The target is a Nudix hydrolase domain-containing protein from Methylobacteriaceae.

Target sequence: MTKNRLLPWRVKASRHIHKDRWISVRADDCVTADGVDVAPFYVLEYPDVVLVLAITANDQVVLVRQYRHGLGEVTTEFPGGIIDPSDPDPIAAAARELADETGYFSDDLRIVGQLSAGAAK

Starting minibinder sequence: MSQKMYLVLARDSNKDKDVPAVIKDDSGKSPSKLNLSEDQQEQLKEILRENGLKIKIVDPDTGEVLLEV

Structure prediction before any mutation:
Amino acid sequence: MTKNRLLPWRVKASRHIHKDRWISVRADDCVTADGVDVAPFYVLEYPDVVLVLAITANDQVVLVRQYRHGLGEVTTEFPGGIIDPSDPDPIAAAARELADETGYFSDDLRIVGQLSAGAAK
Amino acid sequence: MSQKMYLVLARDSNKDKDVPAVIKDDSGKSPSKLNLSEDQQEQLKEILRENGLKIKIVDPDTGEVLLEV
């Protein structure tokens, strides 16, 4: 059973057309399994992020409100942000973001899971 | 497409600065929703259950339940 539509493409060339701290756009020149050129194919690359569920000793959850220009609205969010290259791990990023956004700190931080991020587009 | 979003639990968080615990928004409209998709909220709830946490997050201004596990 031949499933050419299910086979991976070959990438002939790849280049970043824009890359900064916040967003990276890659253009791939591809060839499909059927030998058809697809060029360019744009790939959006997003940095990893942390979300912090900060629970106080009084069993309160620390939240922030921020204006999100992509939505044009103020939303309620868990503290968090992009993991910087200077962060040694996601725990360090979480502690930094929690302190910067809220002024809270904790001696007991742990990664408890991952959420789907921009995968749904 | 391989972005990872780590959920970090920070227990016994303490305030070292003069910053409100929750930034108030008195609009009473859309701002009562968490900025998480339904899929992300369900993933969050499952992670919390796996860690034995029972949490009811309530908007302090409107009384609306933002999340309950």

Every structure and outcome here reflects how a computational model sees the interface, and none was measured in a lab.

What do the binder swaps A10V, S32K and Q43R do together? A10, in the first strand, lies against target A54 and L109, loop residue S32 has no steady partner, and Q43, in the helix, touches target L115 and hydrogen-bonds to S116.

Prediction: They are expected to help, and this mutant becomes the reference. V10 keeps alanine's contacts, perhaps filling the space better, K32 grazes target R65 and T76, and R43 trades S116 for the target's Q114 backbone. No single swap can take the credit.

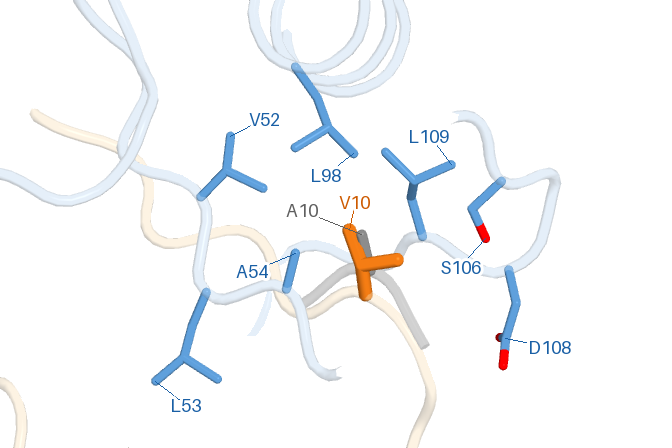
A10V near target A54, L98 and L109, with the old side chain gray, the new one orange and target residues blue. Dashes in these pictures mark polar contacts in a single prediction; the discussion ignores those that don't recur across predictions.

How does the reference respond to S2N, Q3Y and R11S? In the binder's opening loop, S2 brushes target D48 and Q3 hydrogen-bonds to the target's P47 backbone. Strand residue R11 meets target I55, T56 and D108 and forms a salt bridge with D59.

Prediction: The mutant is predicted to destabilize the complex. N2 reaches target E45 and Y3 adds V49, but the P47 hydrogen bond and D59 salt bridge disappear. Those polar losses may outweigh the added packing.

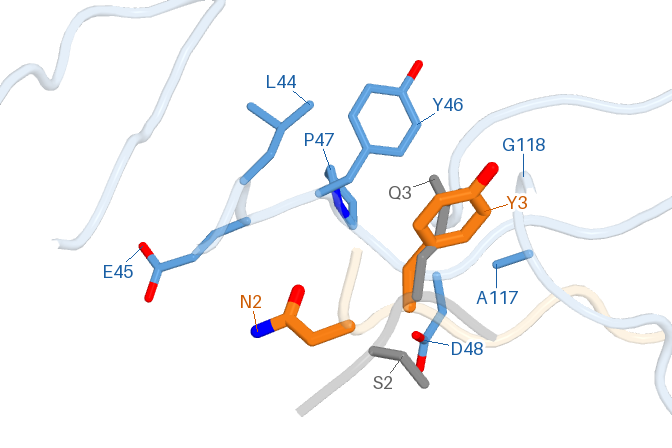
Q3Y and S2N beside target E45, Y46, P47 and A117.

What about V19L with D39E? V19, in the binder's second strand, touches target Q60 and V61, while helix residue D39 has no lasting contact.

Prediction: The pair is predicted to be harmless but no help, so it is not kept. L19 meets target I55, D59 and V61, apparently an even exchange, and E39 still finds no partner.

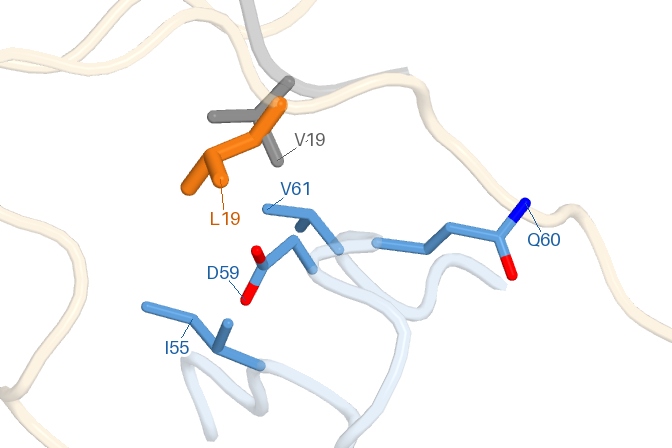
V19L with target I55, D59, Q60 and V61.

What follows from K4Q and R11K? Binder K4, just before the first strand, holds target D48 and V49 largely through its backbone, and R11 pairs with target D59.

Prediction: These swaps are expected to hurt. Q4 preserves the old contacts, whereas K11 only skims target I55 and D108. Lysine may be unable to reproduce arginine's hydrogen bonding despite sharing its charge.

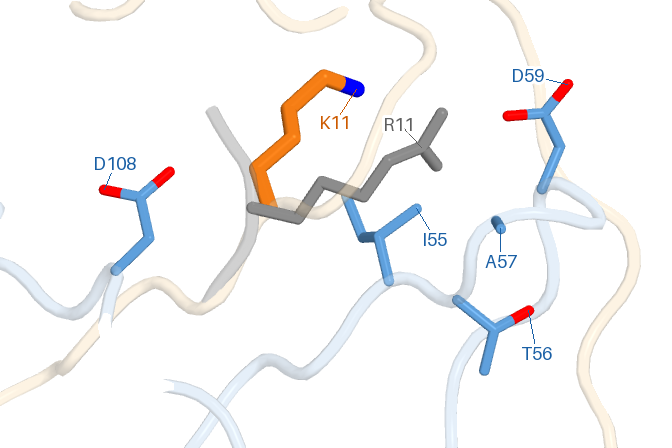
R11K near target I55, T56, D59 and D108.

How do L7K and R11Y fare in the first strand? Binder L7 rests against target L51 and V112, with backbone bonds to V112 and G113, while R11 supplies the bridge to target D59.

Prediction: Severe destabilization is predicted, and the binder can no longer be placed reliably. A charge at a hydrophobic site is a plausible cause, although R11Y may contribute.

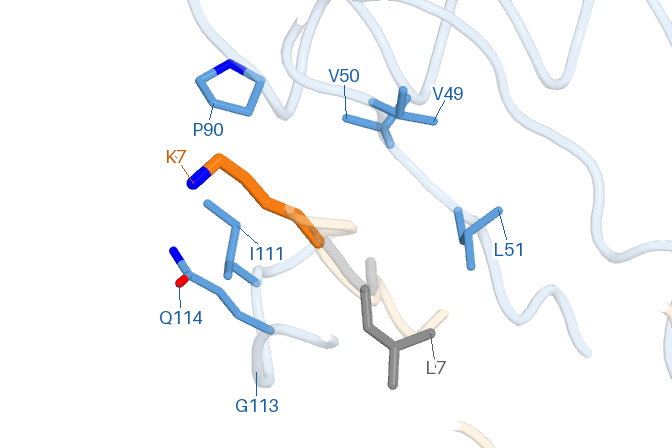
L7K with target V49, L51, I111 and G113.

What happens with L7N, V22E and K24E? Binder L7 covers target L51 and V112. In the second strand, V22 and K24 pair with the target backbone at V61, L63 and R65, also touching Q60, V62 and T102.

Prediction: This mutant is expected to hurt badly. Its placement is too uncertain to read contacts from, but polar replacements for two hydrophobic side chains could undermine both strands.

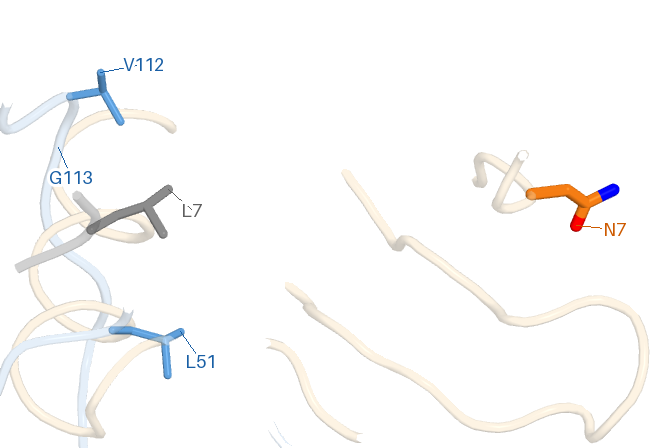
L7N, overlaid on the reference pose, with target L51, V112 and G113.

What if V19L comes with L53E? Binder V19 touches target Q60 and V61, and the binder's own L53, in a loop, leans on target I55.

Prediction: The pair is predicted to stabilize the complex, and both swaps enter the reference. L19 again meets target I55, D59 and V61, while E53 lightly contacts target R110. Binder D12 settles against target I55, T56 and A57, though it and binder R11 lose their salt bridges. Since V19L made no difference alongside D39E, the glutamate may be what matters, perhaps through attraction to R110, but it is not tested alone.

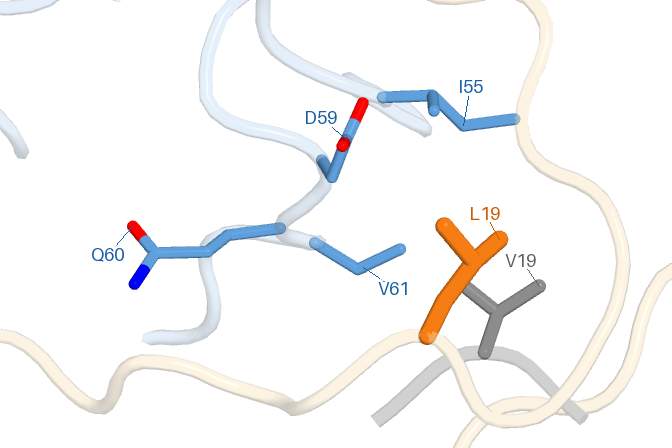
V19L among target I55, D59, Q60 and V61.

What is the effect of R11K, D12N and I55V? Binder R11 now touches target I55, and loop residue D12 hydrogen-bonds to target Y104 and S106. The binder's I55, in another loop, lies on target L53 and I55.

Prediction: The combination is predicted to be very harmful. K11 keeps its contact, but N12 loses the bonds to Y104 and S106, and V55 has no steady partner. Either loss could explain why such conservative swaps cost so much.

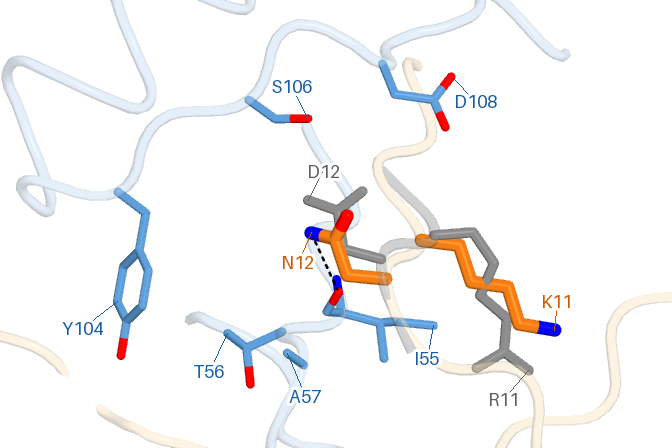
D12N and R11K near target I55, Y104, S106 and D108.

Where do the loop swaps L34T and E53K lead? Binder L34 nestles against target L63 and F78, and E53 sits at the edge of target R110.

Prediction: They are expected to destabilize the complex greatly. T34 loses its hold, and binder D12 sheds several contacts. K53 touches target I55 and gains a salt bridge to D59, which seems too little to replace the lost packing.

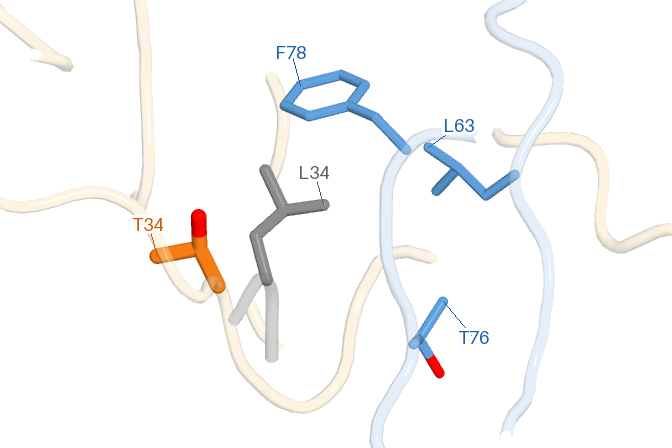
L34T beside target L63, T76 and F78.

How do K4S, L9V and A21L compare with the reference? Binder K4 lies against target D48, first-strand L9 against target L53 and V112, and second-strand A21 against target L63.

Prediction: Considerable harm is predicted. S4 retains only its backbone bonds, V9 keeps the same partners, and L21 leaves L63 to graze target V61. Leucine may be too large at position 21, and the other two may pack less fully.

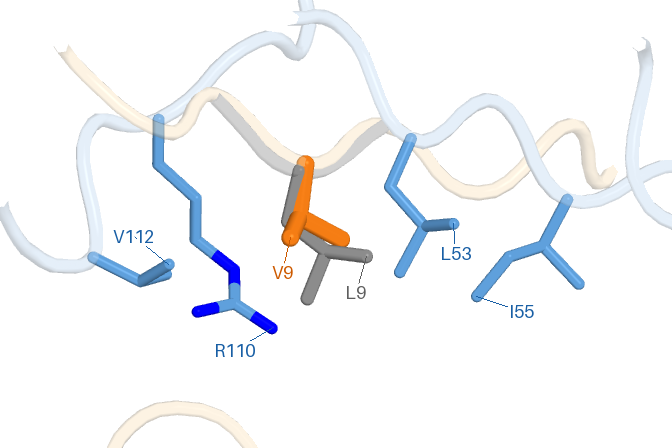
L9V with target L53, I55, R110 and V112.

What comes of L19I and N35L? Binder L19 contacts target I55, D59 and V61, while loop residue N35 runs along target T75 to E77 and hydrogen-bonds to E77.

Prediction: The mutant is expected to hurt substantially. I19 exchanges target D59 for Q60. L35 reaches target L71 but cannot hydrogen-bond to E77, which may leave that carboxylate poorly satisfied.

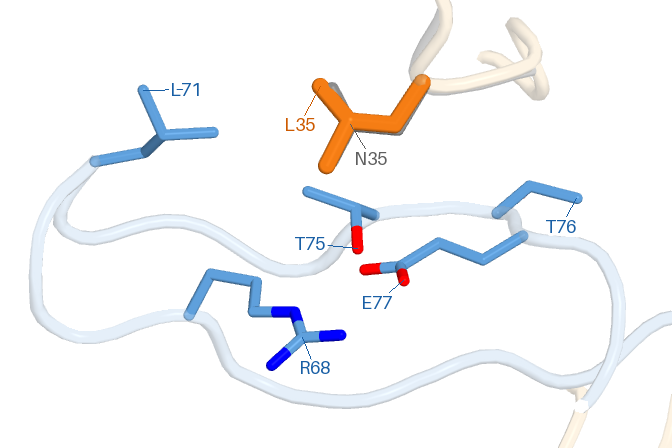
N35L near target L71, T75, T76 and E77.

What do Q3S, D12Y and R43M bring? All three original binder residues make hydrogen bonds: Q3 to the target's P47 backbone, D12 to target Y104 and S106, and R43 to the target's Q114 backbone.

Prediction: A less stable complex is predicted. S3 gains a backbone bond to target A117, Y12 keeps target S106, and M43 stays on target L115. The missing bonds to P47, Y104 and Q114 probably account for the decline.

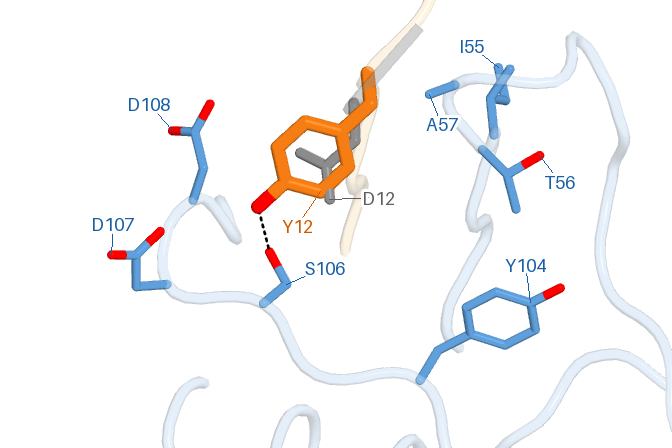
D12Y with target T56, A57, Y104 and S106.

How does a mutant with Q3L, M5V and I47Y behave? Binder Q3 bonds to target P47, first-strand M5 sits among target V49, L51, L115 and A117, and helix residue I47 covers target V112 to Q114.

Prediction: It is predicted to be highly harmful. L3 loses the P47 bond, V5 touches target A119 instead of A117, and Y47 adds a bond to the target's Q114 backbone. Most packing persists, so the contacts do not readily explain so large a drop.

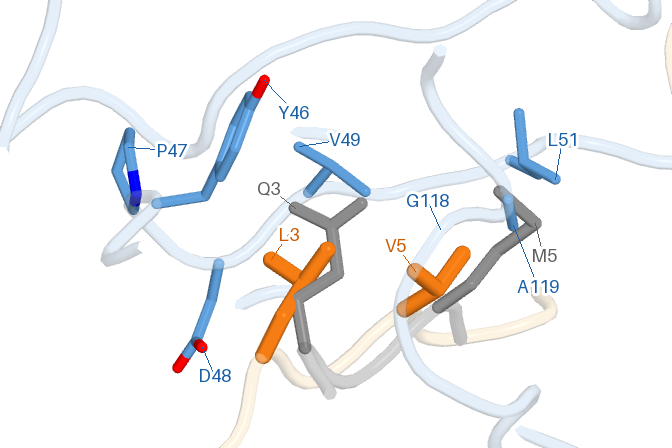
M5V and Q3L beside target Y46, P47, V49, L51 and A119.

What changes with K32E and Q40E? Binder K32 only grazes target T76, and helix residue Q40 skims target L115 to G118.

Prediction: The two glutamates are expected to hurt. E32 still brushes T76, and E40 only L115. Such faint contacts offer no clear reason, though the added negative charge may be unfavorable.

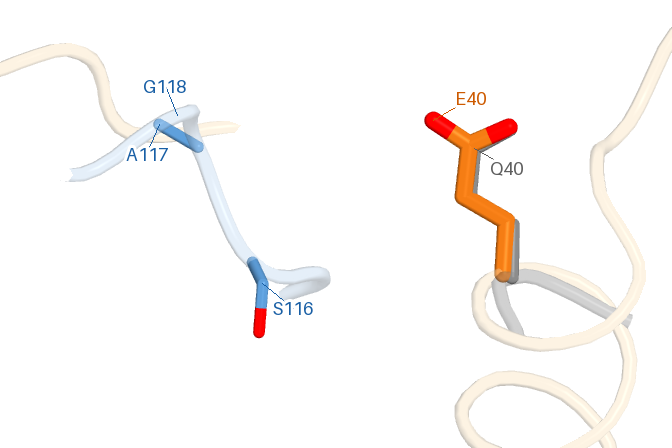
Q40E near target S116, A117 and G118.

What results from Y6K, V22E and D26T? First-strand Y6 touches target I83, P90, I111 and Q114, binder V22 pairs with the target backbone at V61 and L63, and loop residue D26 forms a salt bridge with target R65.

Prediction: The swaps are predicted to destabilize the complex sharply. K6 keeps its backbone bonds and hydrogen-bonds to Q114 but gives up I83 and I111. E22 disengages, and T26 loses the bridge. The damage probably comes from several sites.

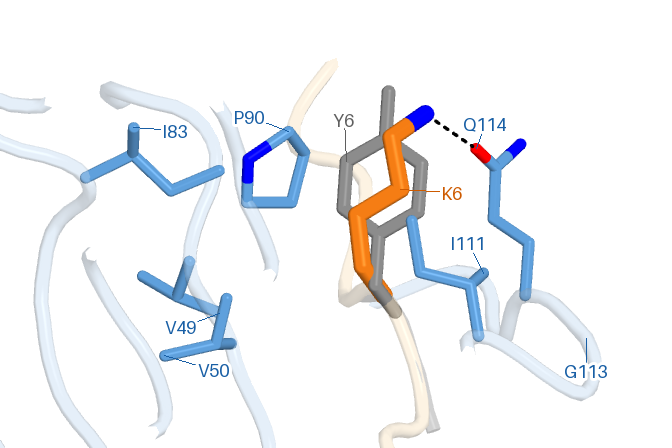
Y6K among target I83, P90, I111 and Q114.

And K4D, K15H and I55D? These binder loop residues touch the target at D48, at D59, and at L53 and I55, respectively.

Prediction: Together they are expected to hurt a great deal. D4 bonds to target Q114 but puts its negative charge beside D48, while H15 and D55 make no lasting contact. Repulsion and lost hydrophobic packing are both likely contributors.

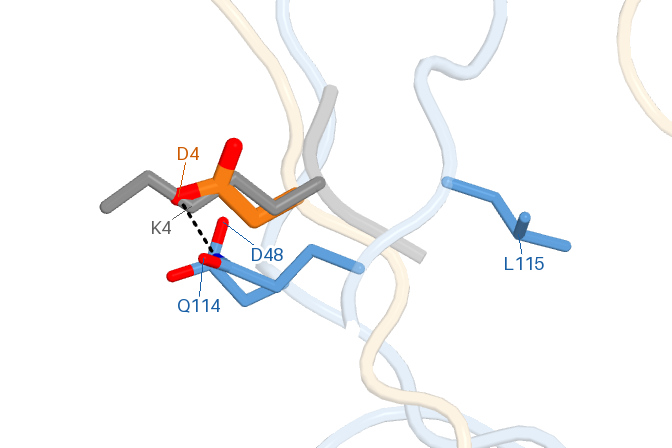
K4D with target D48, Q114 and L115.

How do V10T and K33R play out? Binder V10 fits against target A54, S106 and L109, and loop residue K33 brushes target T76.

Prediction: This pair is predicted to be harmful. R33 remains peripheral. T10 adds hydrogen bonds to target S106 and the D108 backbone, but binder D12 loses its own bond to S106. The hydroxyl may compete with D12 or be costly to bury.

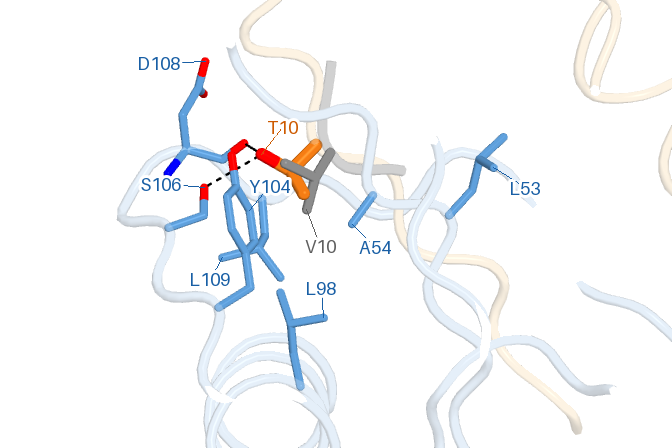
V10T near target A54, S106, D108 and L109.

What do M1W, L7H and D25Y do? Binder L7 lies on target L51 and V112. In the loops, M1 grazes target V43 and L44, and D25 grazes target E101.

Prediction: Strong destabilization is expected, with no dependable placement of the binder. Every mutant with a polar residue at position 7 shares this result, which points to the leucine's importance, although each carries other swaps.

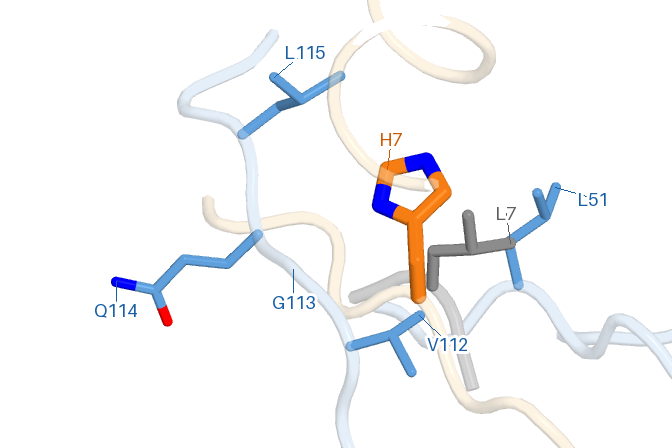
L7H beside target L51, V112, G113 and L115.

What happens when L9F joins K32P? Binder L9 rests on target L53 and V112, while K32 has only a glancing contact with target T76.

Prediction: The mutant is expected to hurt. F9 adds target I55, but P32 has no steady contact, and binder N51 loses its bond to the target's V112 backbone. The ring may crowd its neighbors, or proline may distort the loop.

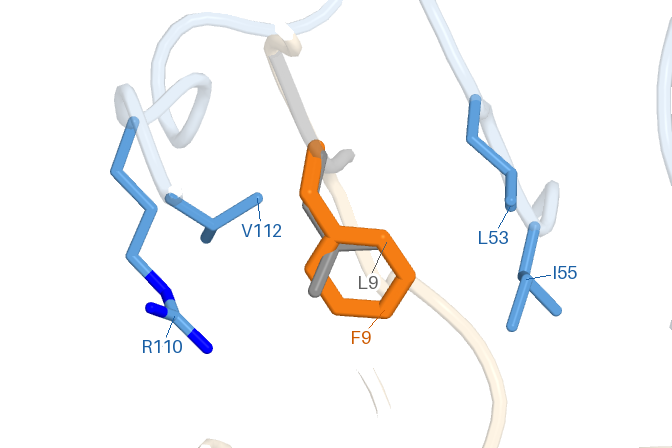
L9F with target L53, I55, R110 and V112.

The best design overall carries A10V, V19L, S32K, Q43R and L53E. It is predicted to form a much more favorable complex than the starting binder, with a confidently modelled interface.

Final sequence: MSQKMYLVLVRDSNKDKDLPAVIKDDSGKSPKKLNLSEDQQERLKEILRENGEKIKIVDPDTGEVLLEV

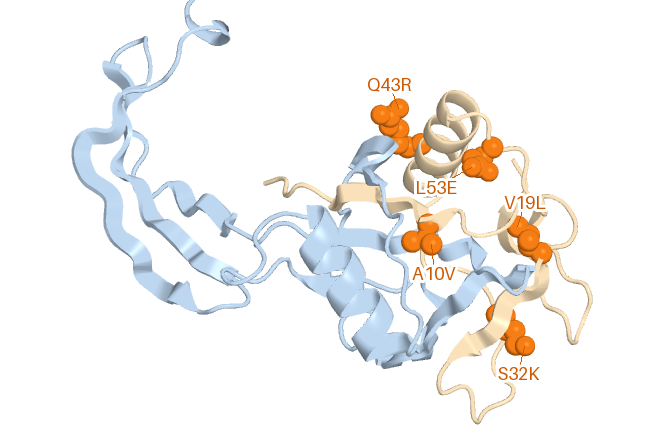
The whole final complex, with the target pale blue, the binder pale orange and side chains that differ from the start as orange spheres.

The predictions favor a binder whose first strand pairs with the target backbone on both sides, along V49 to I55 and R110 to L115. That strand presents largely hydrophobic side chains: M5, Y6, L7, V8, L9 and V10. A second strand, with L19, a small A21 and V22, follows target V61 to L63, while binder L34 and I55 cover hydrophobic patches at target F78 and L53.

Around this core, the favored side chains are polar. Binder D12 serves target Y104 and S106, D26 serves target R65, and N35 serves target E77. Binder Q3 and R43 bond to the target backbone, and E53 lies near target R110.

Because the swaps come in groups, advice on any one position is an inference. The predictions argue against polar residues at binder positions 7, 10, 22, 34 and 55, an acid at position 4 beside target D48, and extra bulk at positions 9 and 21. They also discourage giving up an established hydrogen bond at position 3 or 35 merely to gain packing.